# Reshaping a nanobody against a helix-turn-helix protein

The target surface covered by this nanobody combined helical segments, a short stretch of strand and the neighbouring loops, with charged and hydrophobic side chains lying side by side. It belonged to a helix-turn-helix domain-containing protein from Rhodobacterales, and the sequence used may represent just one domain. All structures and binding effects described here were inferred by computation, not observed in experiments.

Target sequence: MPKLNRFEWLKAVLQSADLNSSTKAVASALSVQFANDKTGQLNPSLKTLDEFLAGMSLATIKRCLKQLVEFGWLFRSEGRGAGNHTEYDFRAPAKIIPFRPKK

Starting nanobody (VHH): QVQLQESGGGLVQAGGSLRLSCAASGHSFGNYGMGWFRQAPGKEREFVGAISFGGRSTSYADSVKDRFTISRDNAKNTVYLEMNNLKPEDTAVYYCAASFLGDYGDIEEDEVDYWGQGTQVTVSS

Predicted complex (target, then binder):
Amino acid sequence: MPKLNRFEWLKAVLQSADLNSSTKAVASALSVQFANDKTGQLNPSLKTLDEFLAGMSLATIKRCLKQLVEFGWLFRSEGRGAGNHTEYDFRAPAKIIPFRPKK
Amino acid sequence: QVQLQESGGGLVQAGGSLRLSCAASGHSFGNYGMGWFRQAPGKEREFVGAISFGGRSTSYADSVKDRFTISRDNAKNTVYLEMNNLKPEDTAVYYCAASFLGDYGDIEEDEVDYWGQGTQVTVSS
Repeated sequence: MPKLNRFEWLKAVLQSADLNSSTKAVASALSVQFANDKTGQLNPSLKTLDEFLAGMSLATIKRCLKQLVEFGWLFRSEGRGAGNHTEYDFRAPAKIIPFRPKK
Repeated sequence: QVQLQESGGGLVQAGGSLRLSCAASGHSFGNYGMGWFRQAPGKEREFVGAISFGGRSTSYADSVKDRFTISRDNAKNTVYLEMNNLKPEDTAVYYCAASFLGDYGDIEEDEVDYWGQGTQVTVSS
């Protein structure tokens, strides 16, 4: 199964009708600021996200991350060691359908 | 939406043991940290313990540490509270709780997304 790079992933997220604007802002931060192309890691803490996304409450960020996970755009796993950060992976939802032009 | 249902409460003598279960239904159980809170008559609801969404981290209130053990079975969508060496002061309604922020085996009450109905535990002397 082909993997999306972080910018192709973000484009697909931004085009989703299922996600609200705050959720797309959080996704943008994950793709643009926190995804590490060198290591393949994506593991910002909630505090780190809160500090970066000025003007967005921690509760809103949590709700946005939950929406991304629930709609299949992110996968979560537990980190190991002293950091204990949640690890994320970008996903394409299983229901992505081949493009069909709108009439 | 996660729906939570506790079971396993009842009457037990001091020094005894009891295992509570909390069955989750709805969307993915494995994305939530899980915890237990309790409320004795006339008291505020208090934290008992929590387990992270992957099960690798746990935390406990000092009053129950070394006597209570939290575990989870993500294949069965269930979290357990094993309570040993029960004391009369453990008498309370026990509530199962689910939180997305429970990543680190820690849950504050205002971080709980879903609550169970509660199950009564009564410890007689």

Residues are numbered sequentially along each chain, not by an antibody scheme. Each trial made substitutions in the parent sequence, meaning the best design up to that point, and was compared with it.

## Trial 1: G102D

The starting nanobody had no reliably predicted binding position, so G102, in its CDR3 loop, had no contacts to speak of. With G102D, the modelled interaction got stronger, and the variant became the parent sequence.

A defined complex emerged. D102 lay against target L46 and hydrogen-bonded to its backbone, while its own backbone bonded to target T86. Aspartate probably helped by supplying a hydrogen-bond acceptor and restricting a loop that glycine had left flexible.

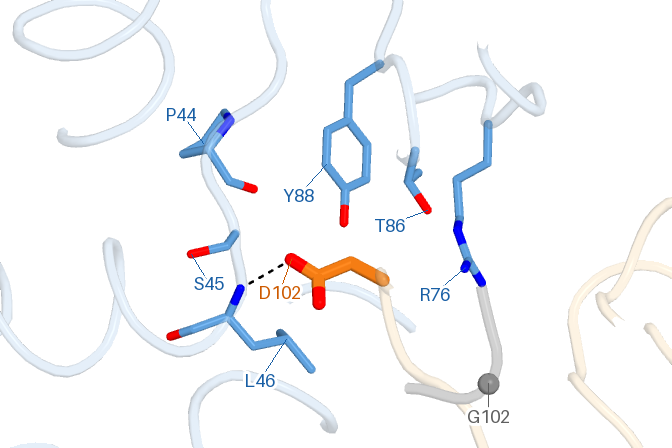
G102D near target S45, L46 and T86, with the old residue in gray, the new side chain in orange and target residues in blue. These views use one predicted model apiece and draw its polar contacts as dashes; only those that persist from model to model count as bonds in the text.

## Trial 2: S99K and F100T

Both substitutions fell in CDR3. S99 only grazed target K62, whereas F100 made a backbone hydrogen bond to K62 and rested on L65, K66 and R76. The modelled interface deteriorated sharply, and the pair was discarded.

The variant could not be placed with confidence. Threonine may have been too small to cover the leucine and the long hydrocarbon stems of the basic residues, and the new lysine may have repelled K62.

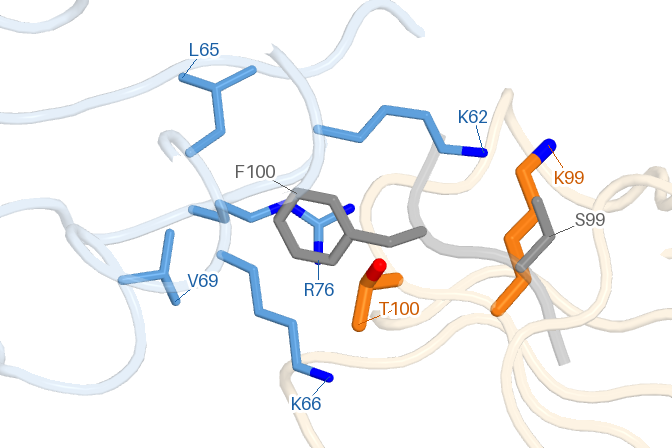
S99K and F100T beside target K62, L65, K66 and R76.

## Trial 3: F53W and L101S

F53, in CDR2, lay along target R76, S77 and E78, with a backbone hydrogen bond to E78. L101, in CDR3, made a backbone hydrogen bond to R76. Replacing both weakened the modelled interaction, so the parent sequence stayed.

No dependable binding position remained. Tryptophan might have crowded the target strand, or serine might have left CDR3 less well supported, but the two effects could not be separated.

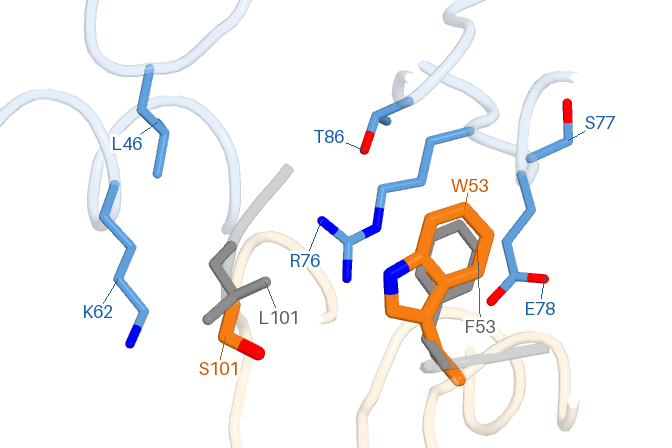
F53W and L101S with target R76, S77 and E78.

## Trial 4: R56Y and D102Y

R56, in CDR2, leaned on target E78 and made a backbone hydrogen bond to it, but also brought its positive charge near target R80. D102 held the contacts with L46 and T86. With tyrosine at both positions, the modelled interface deteriorated, and neither was kept.

The arrangement of the complex became uncertain. Any relief of repulsion from R80 may have been outweighed by losing the aspartate that had first established a defined complex.

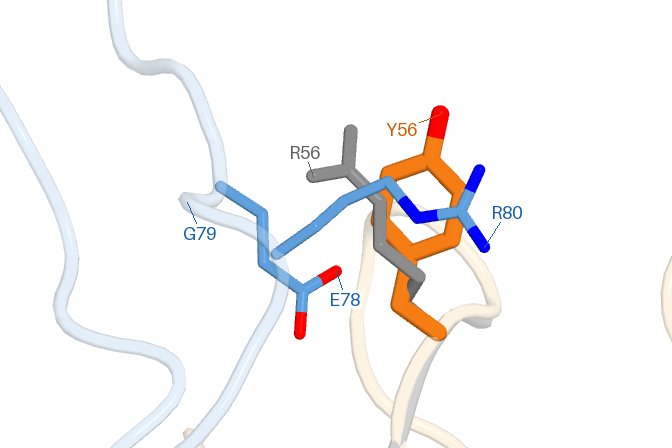
R56Y near target E78, G79 and R80.

## Trial 5: F100W and D113E

These CDR3 substitutions enlarged two side chains while preserving their character. F100 sat on target L65, K66 and R76, and D113 just brushed K66. The modelled interaction grew stronger, and both were carried forward.

W100 kept the backbone hydrogen bond to K62 and spread its packing to K62 and V69. E113 formed salt bridges with K62 and K66. The broader ring plausibly covered more nonpolar surface, while glutamate's extra methylene brought its charge within reach of the lysines. Either or both could have produced the gain.

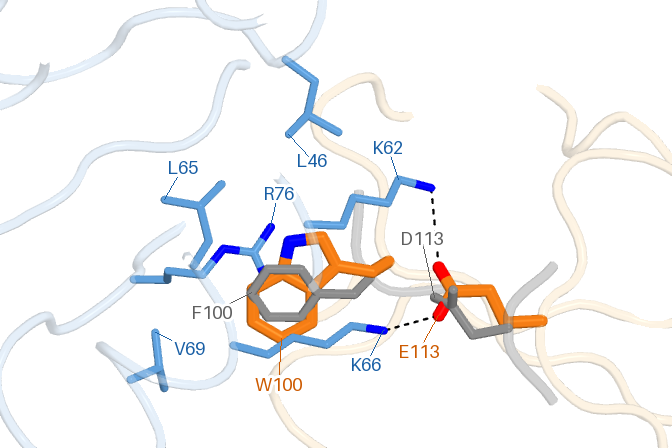
F100W and D113E against target K62, L65, K66, V69 and R76.

## Trial 6: Y32I and S57H

Y32, in CDR1, made only glancing contact with target K66, and S57, in CDR2, had no lasting contact. The modelled interaction became much weaker, and the substitutions were dropped.

The nanobody no longer settled convincingly on the target. Such sparse contacts did not explain the loss, although either residue might have supported the shape of its own loop.

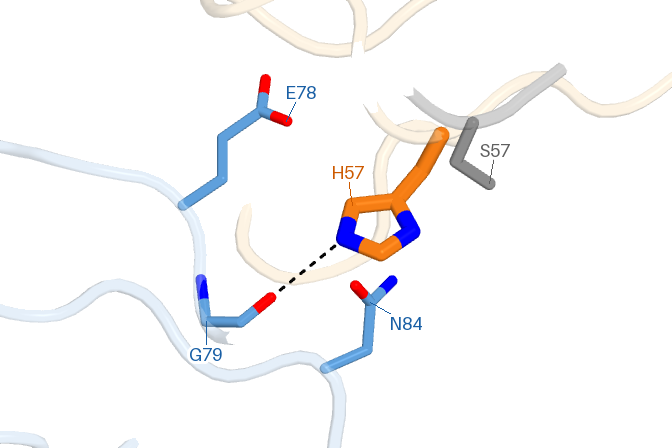
S57H in the vicinity of target E78, G79 and N84.

## Trial 7: S52D and L101Y

S52, in CDR2, hydrogen-bonded to target E78, and L101 made its backbone bond to R76. A large deterioration of the modelled interface followed, leaving the parent sequence unchanged.

No trustworthy complex was predicted. Aspartate would have replaced a hydrogen-bond donor with a negative charge beside E78, and tyrosine may have been too bulky at 101. Neither explanation was isolated here.

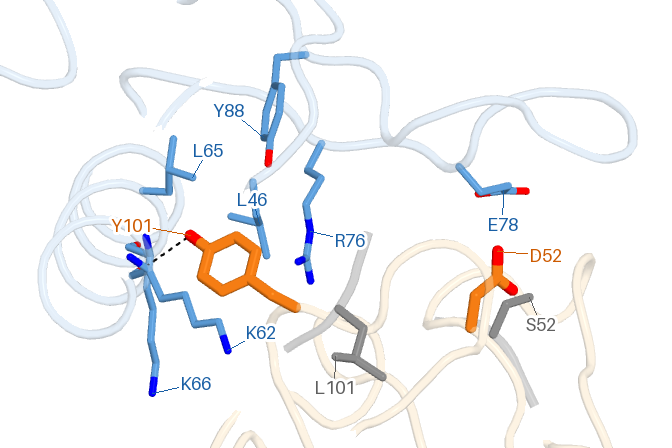
S52D and L101Y with target R76 and E78.

## Trial 8: Y32L and E113Y

Y32 in CDR1 skimmed target K66, while E113 in CDR3 paired its charge with K62 and K66. The modelled interaction weakened greatly, and this variant was set aside.

Its position on the target was unresolved. Neutral tyrosine could not reproduce the glutamate's salt bridges, which was a likely cost, but removing the ring at 32 may also have contributed.

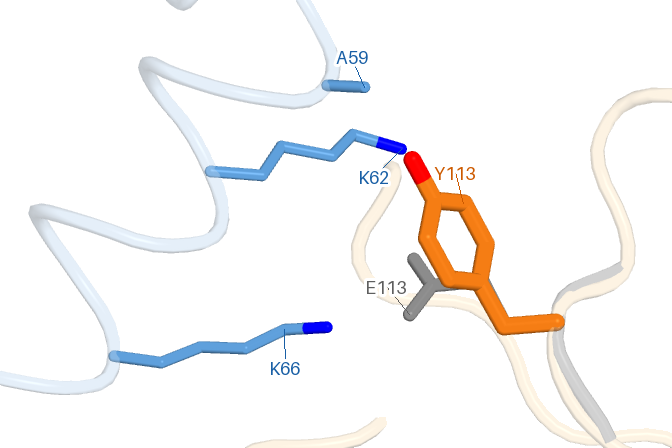
E113Y beside target K62 and K66.

## Trial 9: Y32F and W100Y

This trial exchanged one aromatic residue for another at each position. Y32 lightly touched target K66, and W100 covered K62, L65, K66, V69 and R76. The modelled interface deteriorated badly, so both original residues stayed.

The prediction gave no firm placement. Tyrosine's smaller ring and polar hydroxyl may have suited the patch under W100 poorly. However, every variant that altered Y32 had also fared badly, always alongside another substitution, so its hydroxyl might have mattered too.

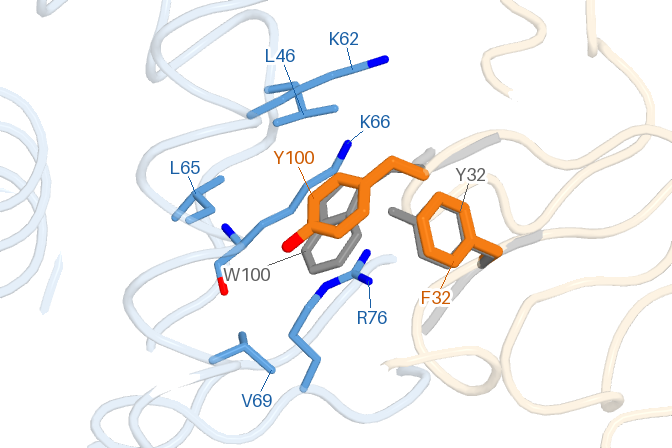
Y32F and W100Y with target K62, L65, K66, V69 and R76.

## Trial 10: G54S and G105A

G54, in CDR2, made a backbone hydrogen bond to target E78, and G105, in CDR3, had no persistent contact. Replacing the two glycines strengthened the modelled interaction, giving a new parent sequence.

S54 only brushed E78, and A105 stayed clear of the target. Nanobody S52 and R56 lost hydrogen bonds to E78, and F53 stopped packing on it. Meanwhile, D102 gained a hydrogen bond to T86, and D103 moved against E78 despite their like charges. This mixed exchange did not clearly explain the gain, which may have come from stiffer loops.

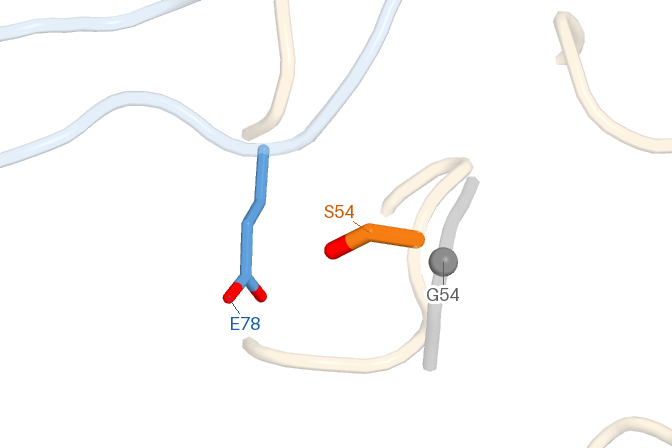
G54S next to target E78.

## Trial 11: W100L

In the current parent sequence, CDR3 residue W100 rested on target L65, K66 and R76 and kept its backbone bond to K62. With leucine there, the modelled interaction was far weaker, and tryptophan was retained.

A well-defined complex was lost through this substitution alone. Hydrophobicity was apparently not enough: the patch seemed to need a broad, flat ring, as phenylalanine and tryptophan had provided.

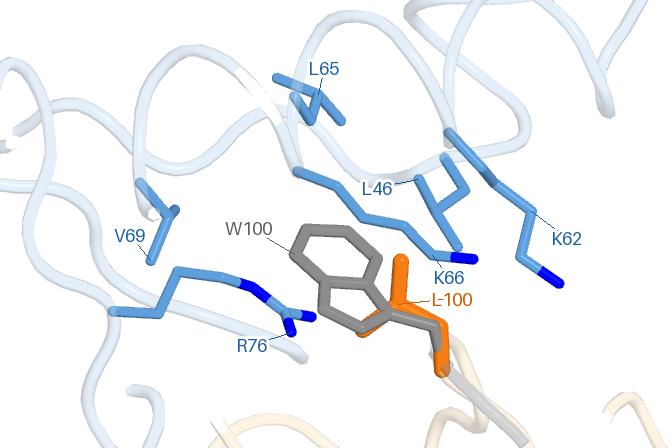
W100L facing target K62, L65, K66, V69 and R76.

## Trial 12: R56S and Y104T

R56 in CDR2 lay against target E78 and hydrogen-bonded to the backbone of G79. Y104 in CDR3 leaned on target H85. The modelled interface improved, and both substitutions entered the parent sequence.

S56 still packed against E78, but T104 made no sustained contact, and D102 lost a hydrogen bond to T86. The contacts therefore offered no clear reason for the gain. Smaller side chains may have eased the fit against the target loops, or removing arginine may have reduced repulsion from a lysine- and arginine-rich target.

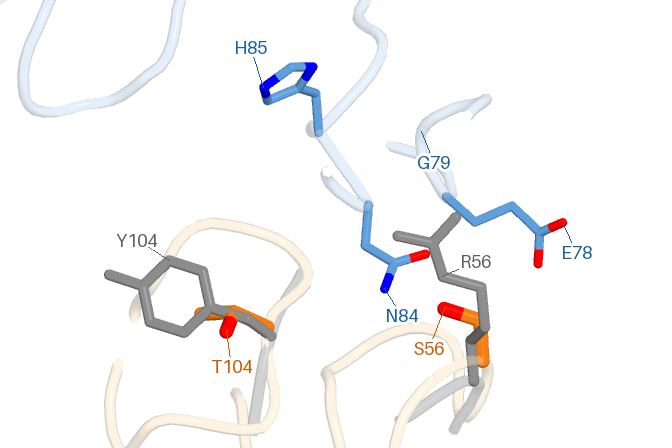
R56S and Y104T near target E78, G79 and H85.

## Trial 13: S99E

S99, in CDR3, sat at the edge of contact with target K62, and glutamate offered that lysine an opposite charge. The modelled interaction got much weaker, so serine stayed.

E99 made no stable target contact, and the nanobody shifted. Its N31 traded a backbone hydrogen bond to R76 for side-chain contacts, while F53 left S77 and T86 for L46. The longer side chain probably disturbed how the loops sat on the target.

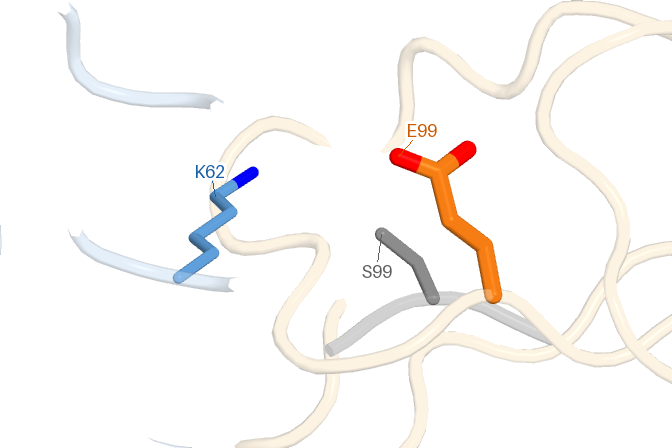
S99E near target K62.

## Trial 14: N31S

N31, in CDR1, made a backbone hydrogen bond to target R76. Shortening it to serine caused the modelled interface to deteriorate severely, and the substitution was rejected.

The binding position became unreliable. Serine could in principle make the same backbone bond, so the asparagine side chain may have helped hold the loop in the required shape.

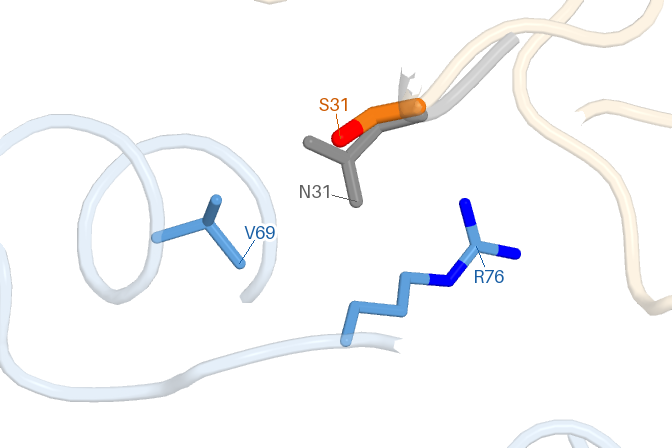
N31S with target V69 and R76.

## Trial 15: S99Q

CDR3 residue S99, with its faint contact to target K62, was now replaced by uncharged glutamine. The result was a far weaker modelled interaction, and the parent sequence was kept.

Q99 found no lasting partner, and the nanobody moved. N31 again exchanged its backbone bond to R76 for a side-chain bond, F53 slid from R76 and S77 to L46, and W100 gained a bond to the backbone of K62. Positive, negative and neutral long side chains had all fared poorly at 99, suggesting that size mattered more than charge, although lysine was never tested alone.

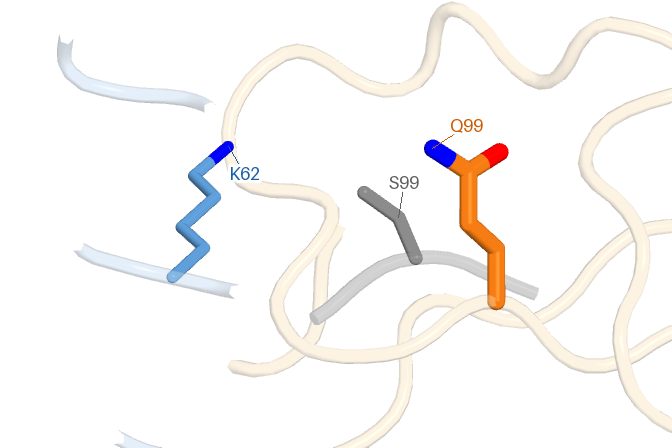
S99Q near target K62.

## Trial 16: F53W and S54T

Both CDR2 residues were enlarged. F53 had packed against target R76, S77 and T86, and S54 against E78. The modelled interface deteriorated markedly, and neither substitution was adopted.

The complex had no credible arrangement. F53W had now appeared in two weaker variants, hinting at limited room along the strand, but threonine's added methyl group could also have been responsible.

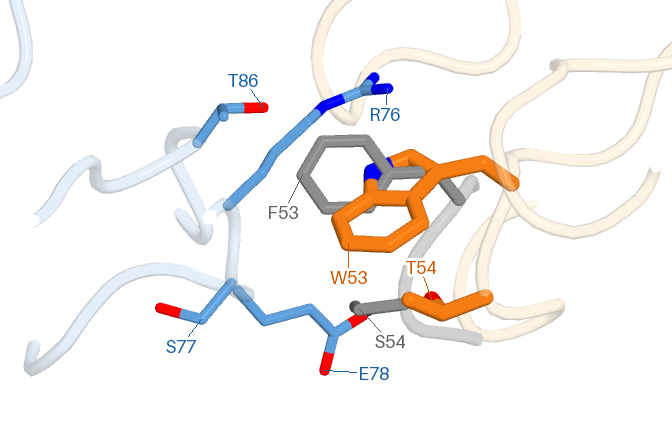
F53W and S54T along target R76, S77, E78 and T86.

## Trial 17: N31E

N31 in CDR1, bonded through its backbone to target R76, was given a longer, negatively charged side chain. The modelled interaction weakened substantially, and asparagine remained.

E31 nevertheless kept the backbone bond, added a salt bridge with R76 and packed against V69. These contacts did not account for the outcome. Together with N31S, the result suggested that asparagine suited the loop in a way that neither replacement matched.

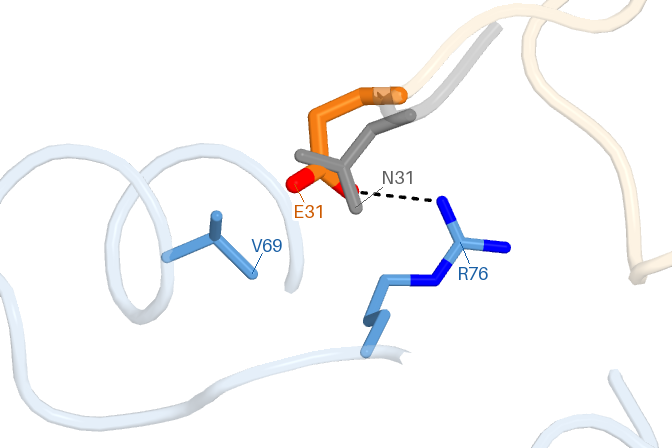
N31E with target V69 and R76.

## Trial 18: L101F

L101, in CDR3, engaged target R76 through a backbone hydrogen bond. With phenylalanine in its place, the modelled interface deteriorated steeply, and leucine was kept.

No secure placement was found. Serine and tyrosine had also fared poorly here, though in paired substitutions. Leucine's size and shape probably helped position the backbone between W100 and D102.

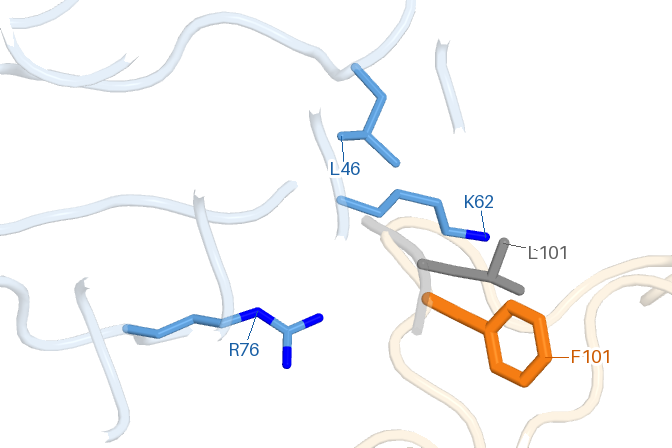
L101F near target L46, K62 and R76.

## What this target wants from a binder

The best design came from trial 12 and carried G54S, R56S, F100W, G102D, Y104T, G105A and D113E. Its modelled interaction was far stronger than that of the starting nanobody, although the predicted interface was only moderately certain.

Final nanobody: QVQLQESGGGLVQAGGSLRLSCAASGHSFGNYGMGWFRQAPGKEREFVGAISFSGSSTSYADSVKDRFTISRDNAKNTVYLEMNNLKPEDTAVYYCAASWLDDTADIEEDEVEYWGQGTQVTVSS

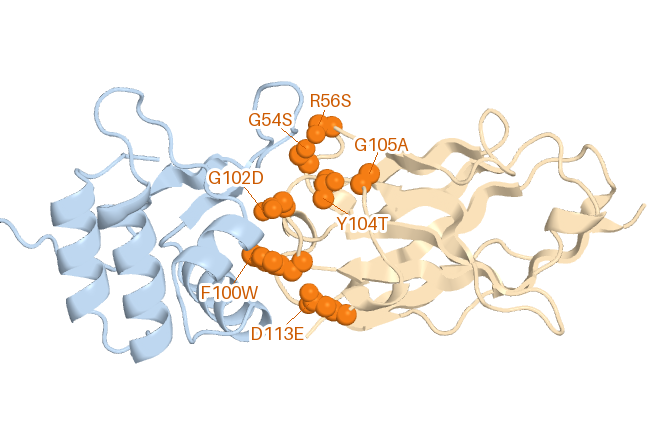
The whole final complex, with the target in pale blue, the nanobody in pale orange and side chains that differ from the start as orange spheres.

The predictions favored an interface carried mainly by CDR3. They called for a broad aromatic side chain at 100, with tryptophan covering target K62, L65, K66, V69 and R76, and for aspartate at 102, against S45 and L46 and bonded to the L46 backbone. Glutamate at 113 complemented K62 and K66, though its contribution was never isolated. Nanobody D103 packed on E78 and made a backbone bond to T86.

Along the target strand, the predictions favored keeping N31 and L101, whose backbones bonded to R76, and F53, which lay on R76, S77 and T86. Small serines at 54 and 56 fitted beside E78.

They disfavored long side chains at 99, leucine at 100, phenylalanine at 101, and serine or glutamate at 31. Replacing Y32, enlarging F53 and removing the charge at 113 also looked risky, on evidence from paired substitutions only. Overall, the predictions favored side chains that appeared to preserve the fit of the loops, and an extra salt bridge did not by itself make a better design.